The target is ribose-5-phosphate isomerase from a Clostridiales bacterium. Its site is a mostly helical surface, rich in lysine and arginine, that includes a short stretch of cysteine and phenylalanine. The binder is a 79-residue minibinder that meets this surface with two helices.

Target sequence: MIILAYDHGAYKMFQKIKKYLSAQGIEYKEFASKEYDALDNFSSFAKSANTEVLKGNIGIYGCRSGLGMSMASNRKKGIRGALCINPRFAQMSRKHNDANVCILPCDYICFCRAKRIINKFLKTEFLGGKYQKRVDELDDIN

Starting binder: GAETEAAIARKQRIVNSITAYLEGIDDKMEDVDNAQEEVPAGSEEDKEYQRMLNAHSAEVPKFDAIADRIDNEIDELEQ

All structures and changes in binding described here are computed, not measured.

At the start, binder helix 1 lays Asp26, Asp27, Glu30, Asp33 and Glu37 along the target's Arg116, Lys120, Lys123, Arg88 and Lys95. On helix 2, Asp64 pairs with target Arg113 and Arg116, while Ala67 and Asp68 rest against target Cys112 and Cys110. Each round modifies the current lead, the best design so far.

The first round makes Asn16→Asp/Lys47→Leu, which appears to boost predicted binding. Neither position 16 in helix 1 nor position 47 in helix 2 touches the target steadily, before or after, so the contacts do not explain the gain. Both replacements are kept.

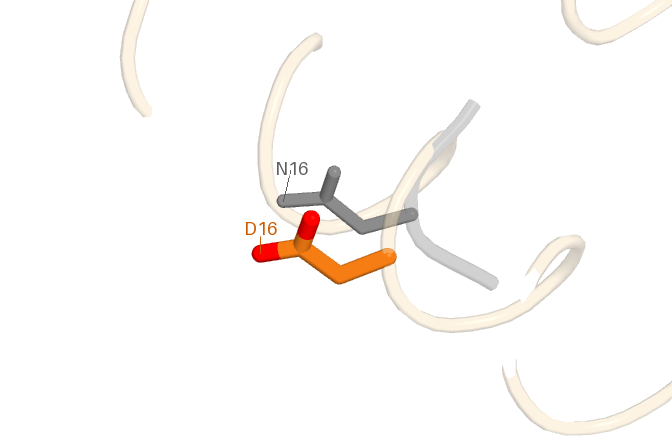
Asn16→Asp, with the old side chain in gray and the new in orange; target residues, blue in other close-ups, are too distant to be drawn. Each close-up shows one of several predicted models, with close polar atoms joined by dashes; the text counts only contacts that most of the models share.

The Thr19→Ile/Asp26→Glu variant is predicted to bind about as well as the current lead. In helix 1, Ile19 keeps the threonine's contact with target Arg116 but loses Cys112. Glu26, like the aspartate, meets target Pro87 and Arg116, and it also reaches Lys120. The pose shifts, and binder Asp27 gives up Lys120 while salt bridges form elsewhere. Gains and losses may cancel, and the lead stands.

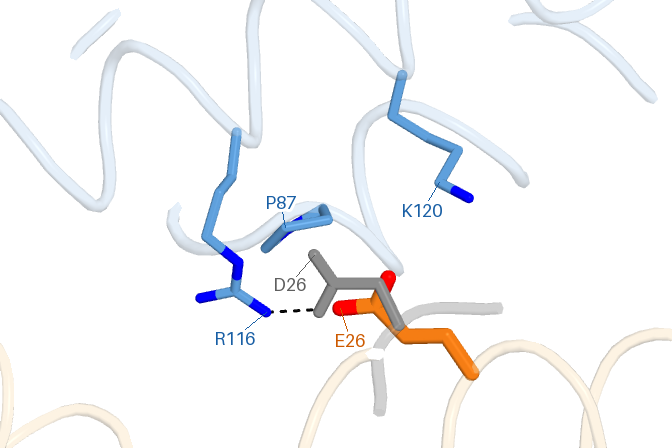
Asp26→Glu beside target Pro87, Arg116 and Lys120.

Binding is next computed for Glu30→Asp/Glu37→Ile/Leu53→Thr, which hurts it greatly. The shorter Asp30 stays against target Gln91 but trades Lys120 for Lys95. Ile37 loses the glutamate's salt bridge to target Lys95 and hydrogen bond to His96, and merely grazes the surface. Position 53, in helix 2, only brushes target Arg88 either way. The lost polar contacts are a plausible cause, though no single replacement can be blamed.

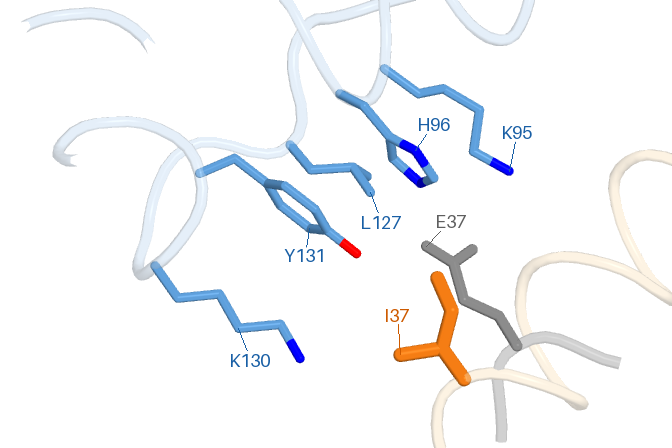
Glu37→Ile near target Lys95, His96, Leu127, Lys130 and Tyr131.

The modelled affinity of Val15→Asp/Glu23→Met/Asn34→Asp, all in helix 1, comes out ahead of the current lead. Asp15 forms a salt bridge with target Lys115, which valine hardly reached, and Asp34 turns a hydrogen bond with target Lys95 into a salt bridge. Met23 gives up the glutamate's hydrogen bond to target Asn119 but lies against Lys115, Arg116 and Asn119. Lysine and arginine have hydrocarbon stems beneath their charges, which may suit a flexible, nonpolar neighbour. All three replacements carry forward.

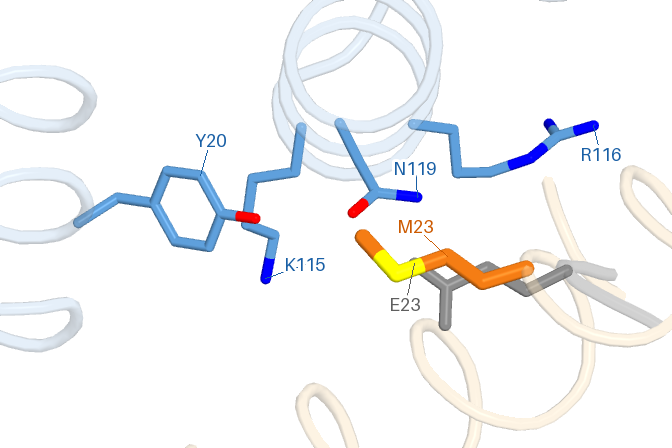
Glu23→Met among target Tyr20, Lys115, Arg116 and Asn119.

For Asp26→Gly/Asp33→Asn, the prediction is a large loss of affinity. In the lead, Asp26 rests on target Pro87 and pairs with Arg116, while Asp33 pairs with target Arg88. The variant cannot be placed reliably on the target, so its contacts are unknown. Removing both charges probably matters, and glycine may also loosen helix 1.

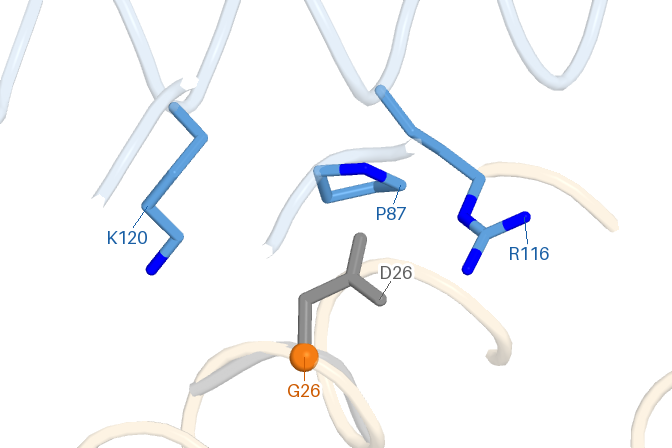
Asp26→Gly laid onto the lead's pose, with target Pro87, Arg116 and Lys120.

In this binder, Ala67→Trp severely hinders predicted binding. The alanine's methyl group, on helix 2, sits against target Cys112, and with tryptophan no dependable arrangement of the complex emerges. Since this is the only replacement, the loss belongs to it, most likely because the space is too small for an indole ring.

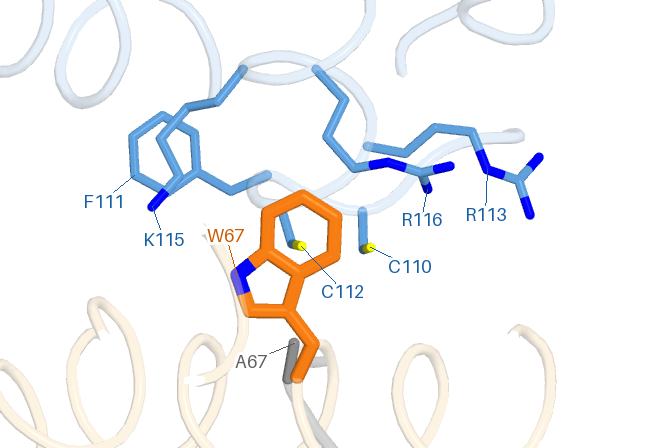
Ala67→Trp superimposed on the lead's pose, near target Cys110, Phe111, Cys112 and Arg113.

By the calculation, Glu30→Ile appears to compromise binding greatly. Glu30 lies against target Gln91 and Lys95 and forms salt bridges with Lys95 and Lys120. Isoleucine touches Gln91 and Lys120 but can pair with neither lysine. Filling this space is apparently no substitute for supplying a negative charge.

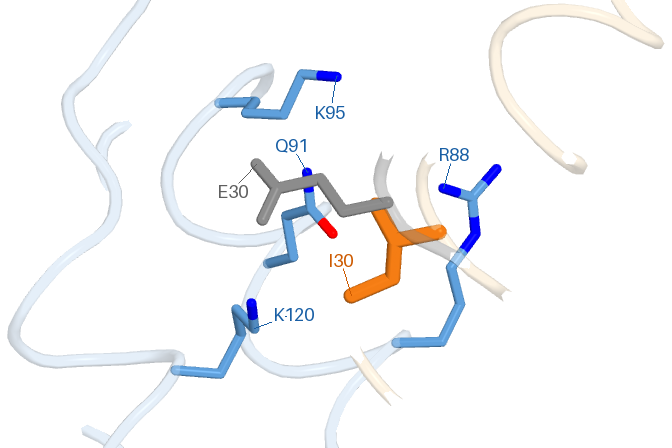
Glu30→Ile with target Arg88, Gln91, Lys95 and Lys120.

The Asp26→Asn/Glu78→Leu variant is expected to bind far more weakly than the current lead. Its position on the target is uncertain. Asparagine is about the size of Asp26 but lacks the charge for its salt bridge to target Arg116. Glu78, at the end of helix 2, has no stable partner in this lead, so suspicion falls on position 26, although the pair does not isolate it.

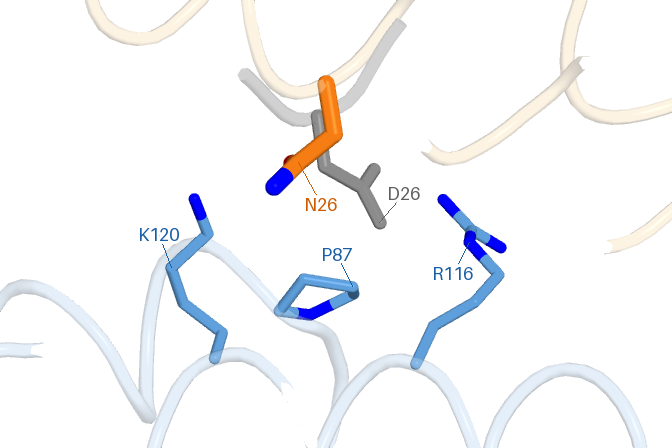
Asp26→Asn laid onto the lead's pose, beside target Pro87, Arg116 and Lys120.

Binding is then modelled for Asp27→Glu/Glu30→Lys, which hurts it badly. In the lead, Asp27 bridges target Lys120 and Lys123, and Glu30 bridges target Lys95 and Lys120. The variant yields no trustworthy complex. Position 27 keeps its charge, whereas Lys30 would put a positive charge between two lysines, making repulsion the likelier explanation.

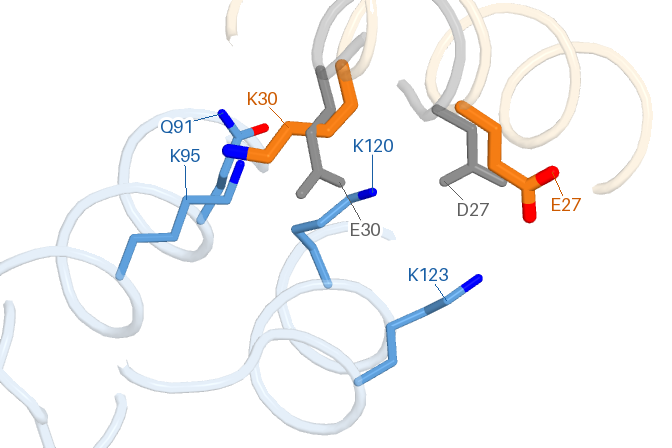
Asp27→Glu/Glu30→Lys overlaid on the lead's pose, with target Gln91, Lys95, Lys120 and Lys123.

The computed affinity of Asp64→Phe/Glu78→Asn comes out far behind. Asp64 ties helix 2 to target Arg113 and Arg116, while Glu78 makes no lasting contact. No reliable placement is found for the variant, but a bulky, uncharged ring could not keep those salt bridges, which may account for the loss.

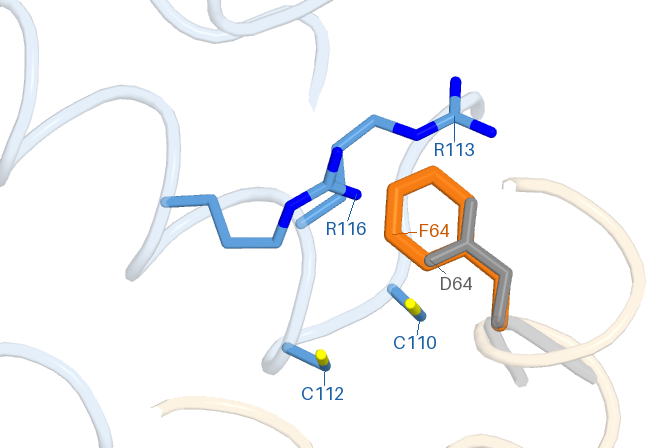
Asp64→Phe on the lead's pose, near target Cys110, Cys112, Arg113 and Arg116.

For Leu22→Phe/Asp27→Phe, the calculation points to a steep drop in affinity. In the lead, Leu22 leans on target Arg116 and Asp27 pairs with target Lys120 and Lys123. How the variant would sit is unresolved. Crowding at position 22, lost charge at position 27, or both could be responsible, and the lead remains that of the fourth round.

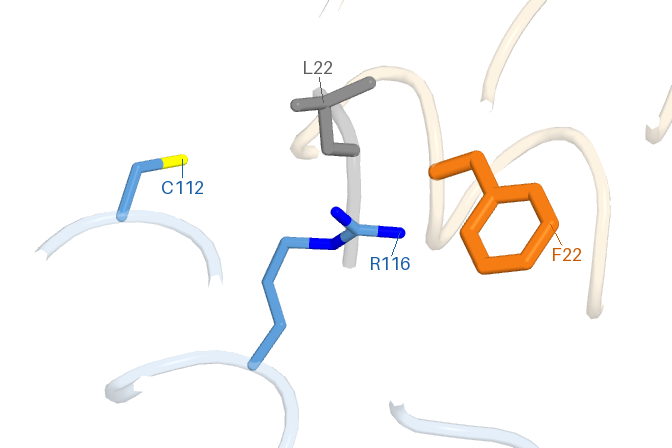
Leu22→Phe superimposed on the lead's pose, beside target Cys112 and Arg116.

Asp71→Glu, in helix 2, helps predicted binding. The aspartate touches target Phe111 and forms a salt bridge with Lys16. Glutamate leaves that lysine, settles against target Cys110 and Phe111, and hydrogen-bonds to the backbone of Phe111 and Cys112. One extra methylene seems to let the carboxylate exchange a mobile side chain for firmly positioned backbone groups. Elsewhere, binder Asp16 gains a salt bridge to target Lys115, and Thr19 regains target Cys112. The variant becomes the lead.

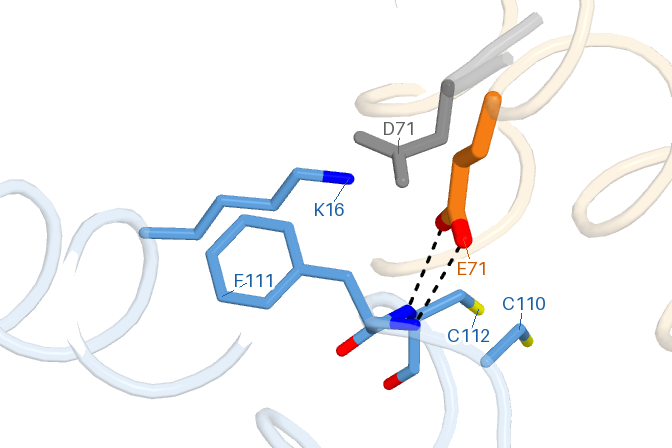
Asp71→Glu with target Lys16, Cys110, Phe111 and Cys112.

In the model, Asp26→Asn/Glu30→Lys appears to compromise binding severely. The pair removes the acid facing target Arg116 and reverses the charge facing target Lys95 and Lys120, and no convincing complex results. This agrees with the earlier losses involving each replacement, without separating their effects.

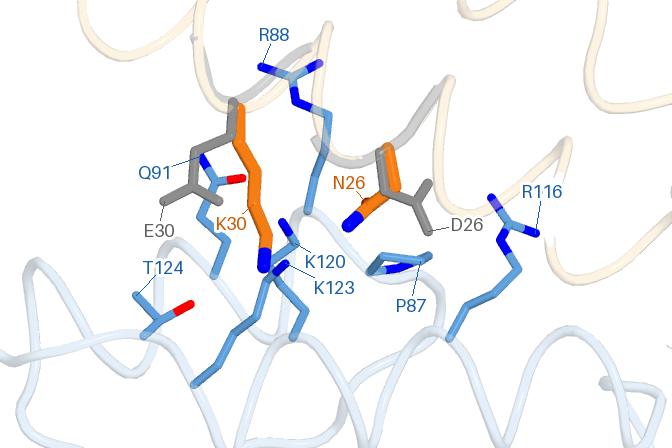
Asp26→Asn/Glu30→Lys laid onto the lead's pose, near target Pro87, Gln91, Arg116 and Lys120.

The Asp64→Glu/Asp68→Lys variant is predicted to bind more tightly than the current lead. Glu64 keeps the salt bridges to target Arg113 and Arg116 and adds packing against Arg113. Lys68 touches target Cys110 as the aspartate did, despite the opposite charge. The longer acid may fit the arginines better, but the credit cannot be divided. Both replacements are kept, although binder Thr19 loses target Cys112 and binder Glu37 loses a hydrogen bond to target Tyr131.

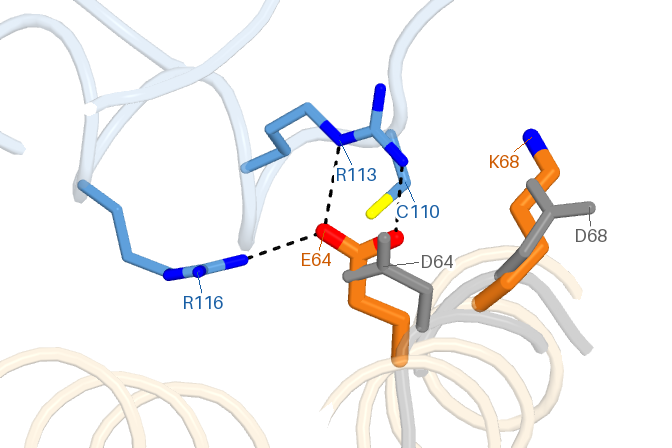
Asp64→Glu/Asp68→Lys beside target Cys110, Arg113 and Arg116.

Binding is computed for Gln12→Arg/Asp33→Tyr/Glu64→Leu, which hurts it. In helix 1, Gln12 only skims the target, whereas Arg12 brings a like charge close to target Lys19. Tyr33 lies against target Arg88 but forfeits the aspartate's salt bridge to it, along with a hydrogen bond to Gln91 and contact with Met92. Leu64 touches target Cys112 and Arg113 but pairs with neither arginine. Each replacement plausibly worsens the match of charges, and none is kept.

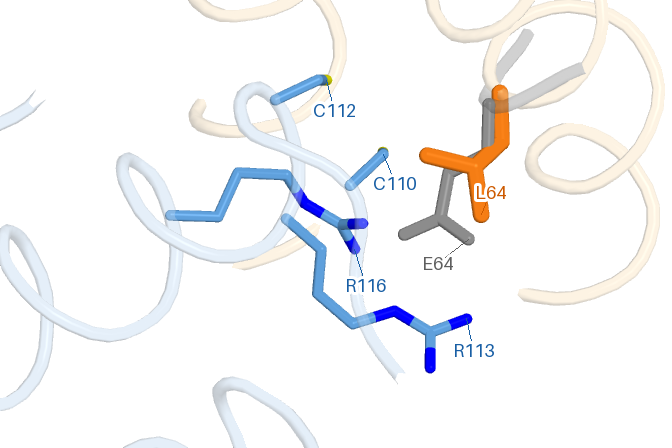
Glu64→Leu with target Cys110, Cys112, Arg113 and Arg116.

The predicted affinity of Asp27→Glu comes out about even with the current lead. Aspartate pairs with target Lys120 and Lys123, and glutamate with Lys120 alone. This tolerance suggests that Glu30→Lys drove the loss when the two replacements were made together. The lead keeps Asp27.

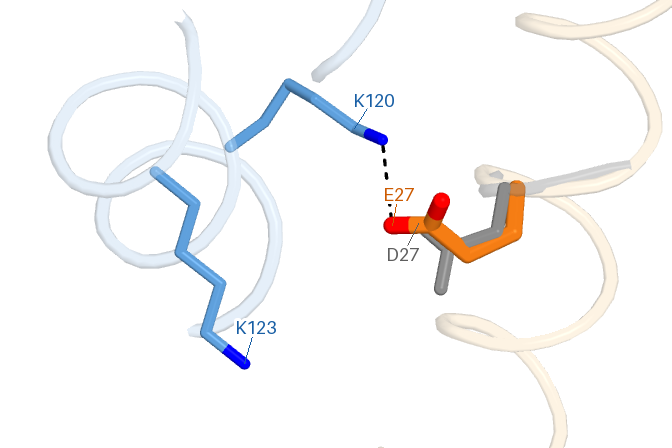
Asp27→Glu beside target Lys120 and Lys123.

The best design is the lead from round fourteen, which carries Val15→Asp/Asn16→Asp/Glu23→Met/Asn34→Asp/Lys47→Leu/Asp64→Glu/Asp68→Lys/Asp71→Glu. It is predicted to bind far better than the starting design, and its interface is modelled with confidence.

Final binder: GAETEAAIARKQRIDDSITAYLMGIDDKMEDVDDAQEEVPAGSEEDLEYQRMLNAHSAEVPKFEAIAKRIENEIDELEQ

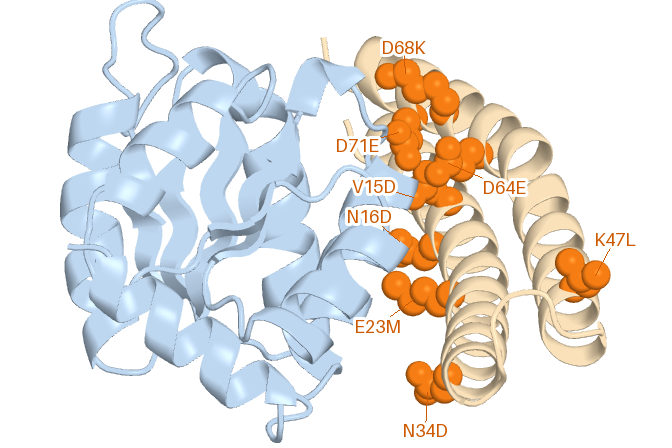
The whole final complex, with the target in pale blue, the binder in pale orange and the side chains that differ from the start as orange spheres.

Against this target, the predictions favor acidic side chains spaced to meet its lysines and arginines. On binder helix 1, the clearest case is Glu30, between target Lys95 and Lys120. An acid at position 26, facing target Arg116, is also supported, though only by combined replacements, and either acid serves at position 27. Asp33 and Asp34 extend the row to target Arg88 and Lys95, and Asp15 and Asp16 meet target Lys115. Among these acids, Leu22 and Met23 supply nonpolar contact around target Arg116.

On helix 2, the predictions favor an acid at position 64 for target Arg113 and Arg116, a small residue at 67 against target Cys112, and glutamate at 71 to reach the backbone of target Phe111 and Cys112. Position 68 accepts lysine. In the final complex, Asp75 also pairs with target Lys12 and Lys16, and Glu78 with target Lys19. The changes to avoid are bulk at position 67, a nonpolar or positive residue at 30, and combinations that strip the charge from positions 26, 27, 33 or 64.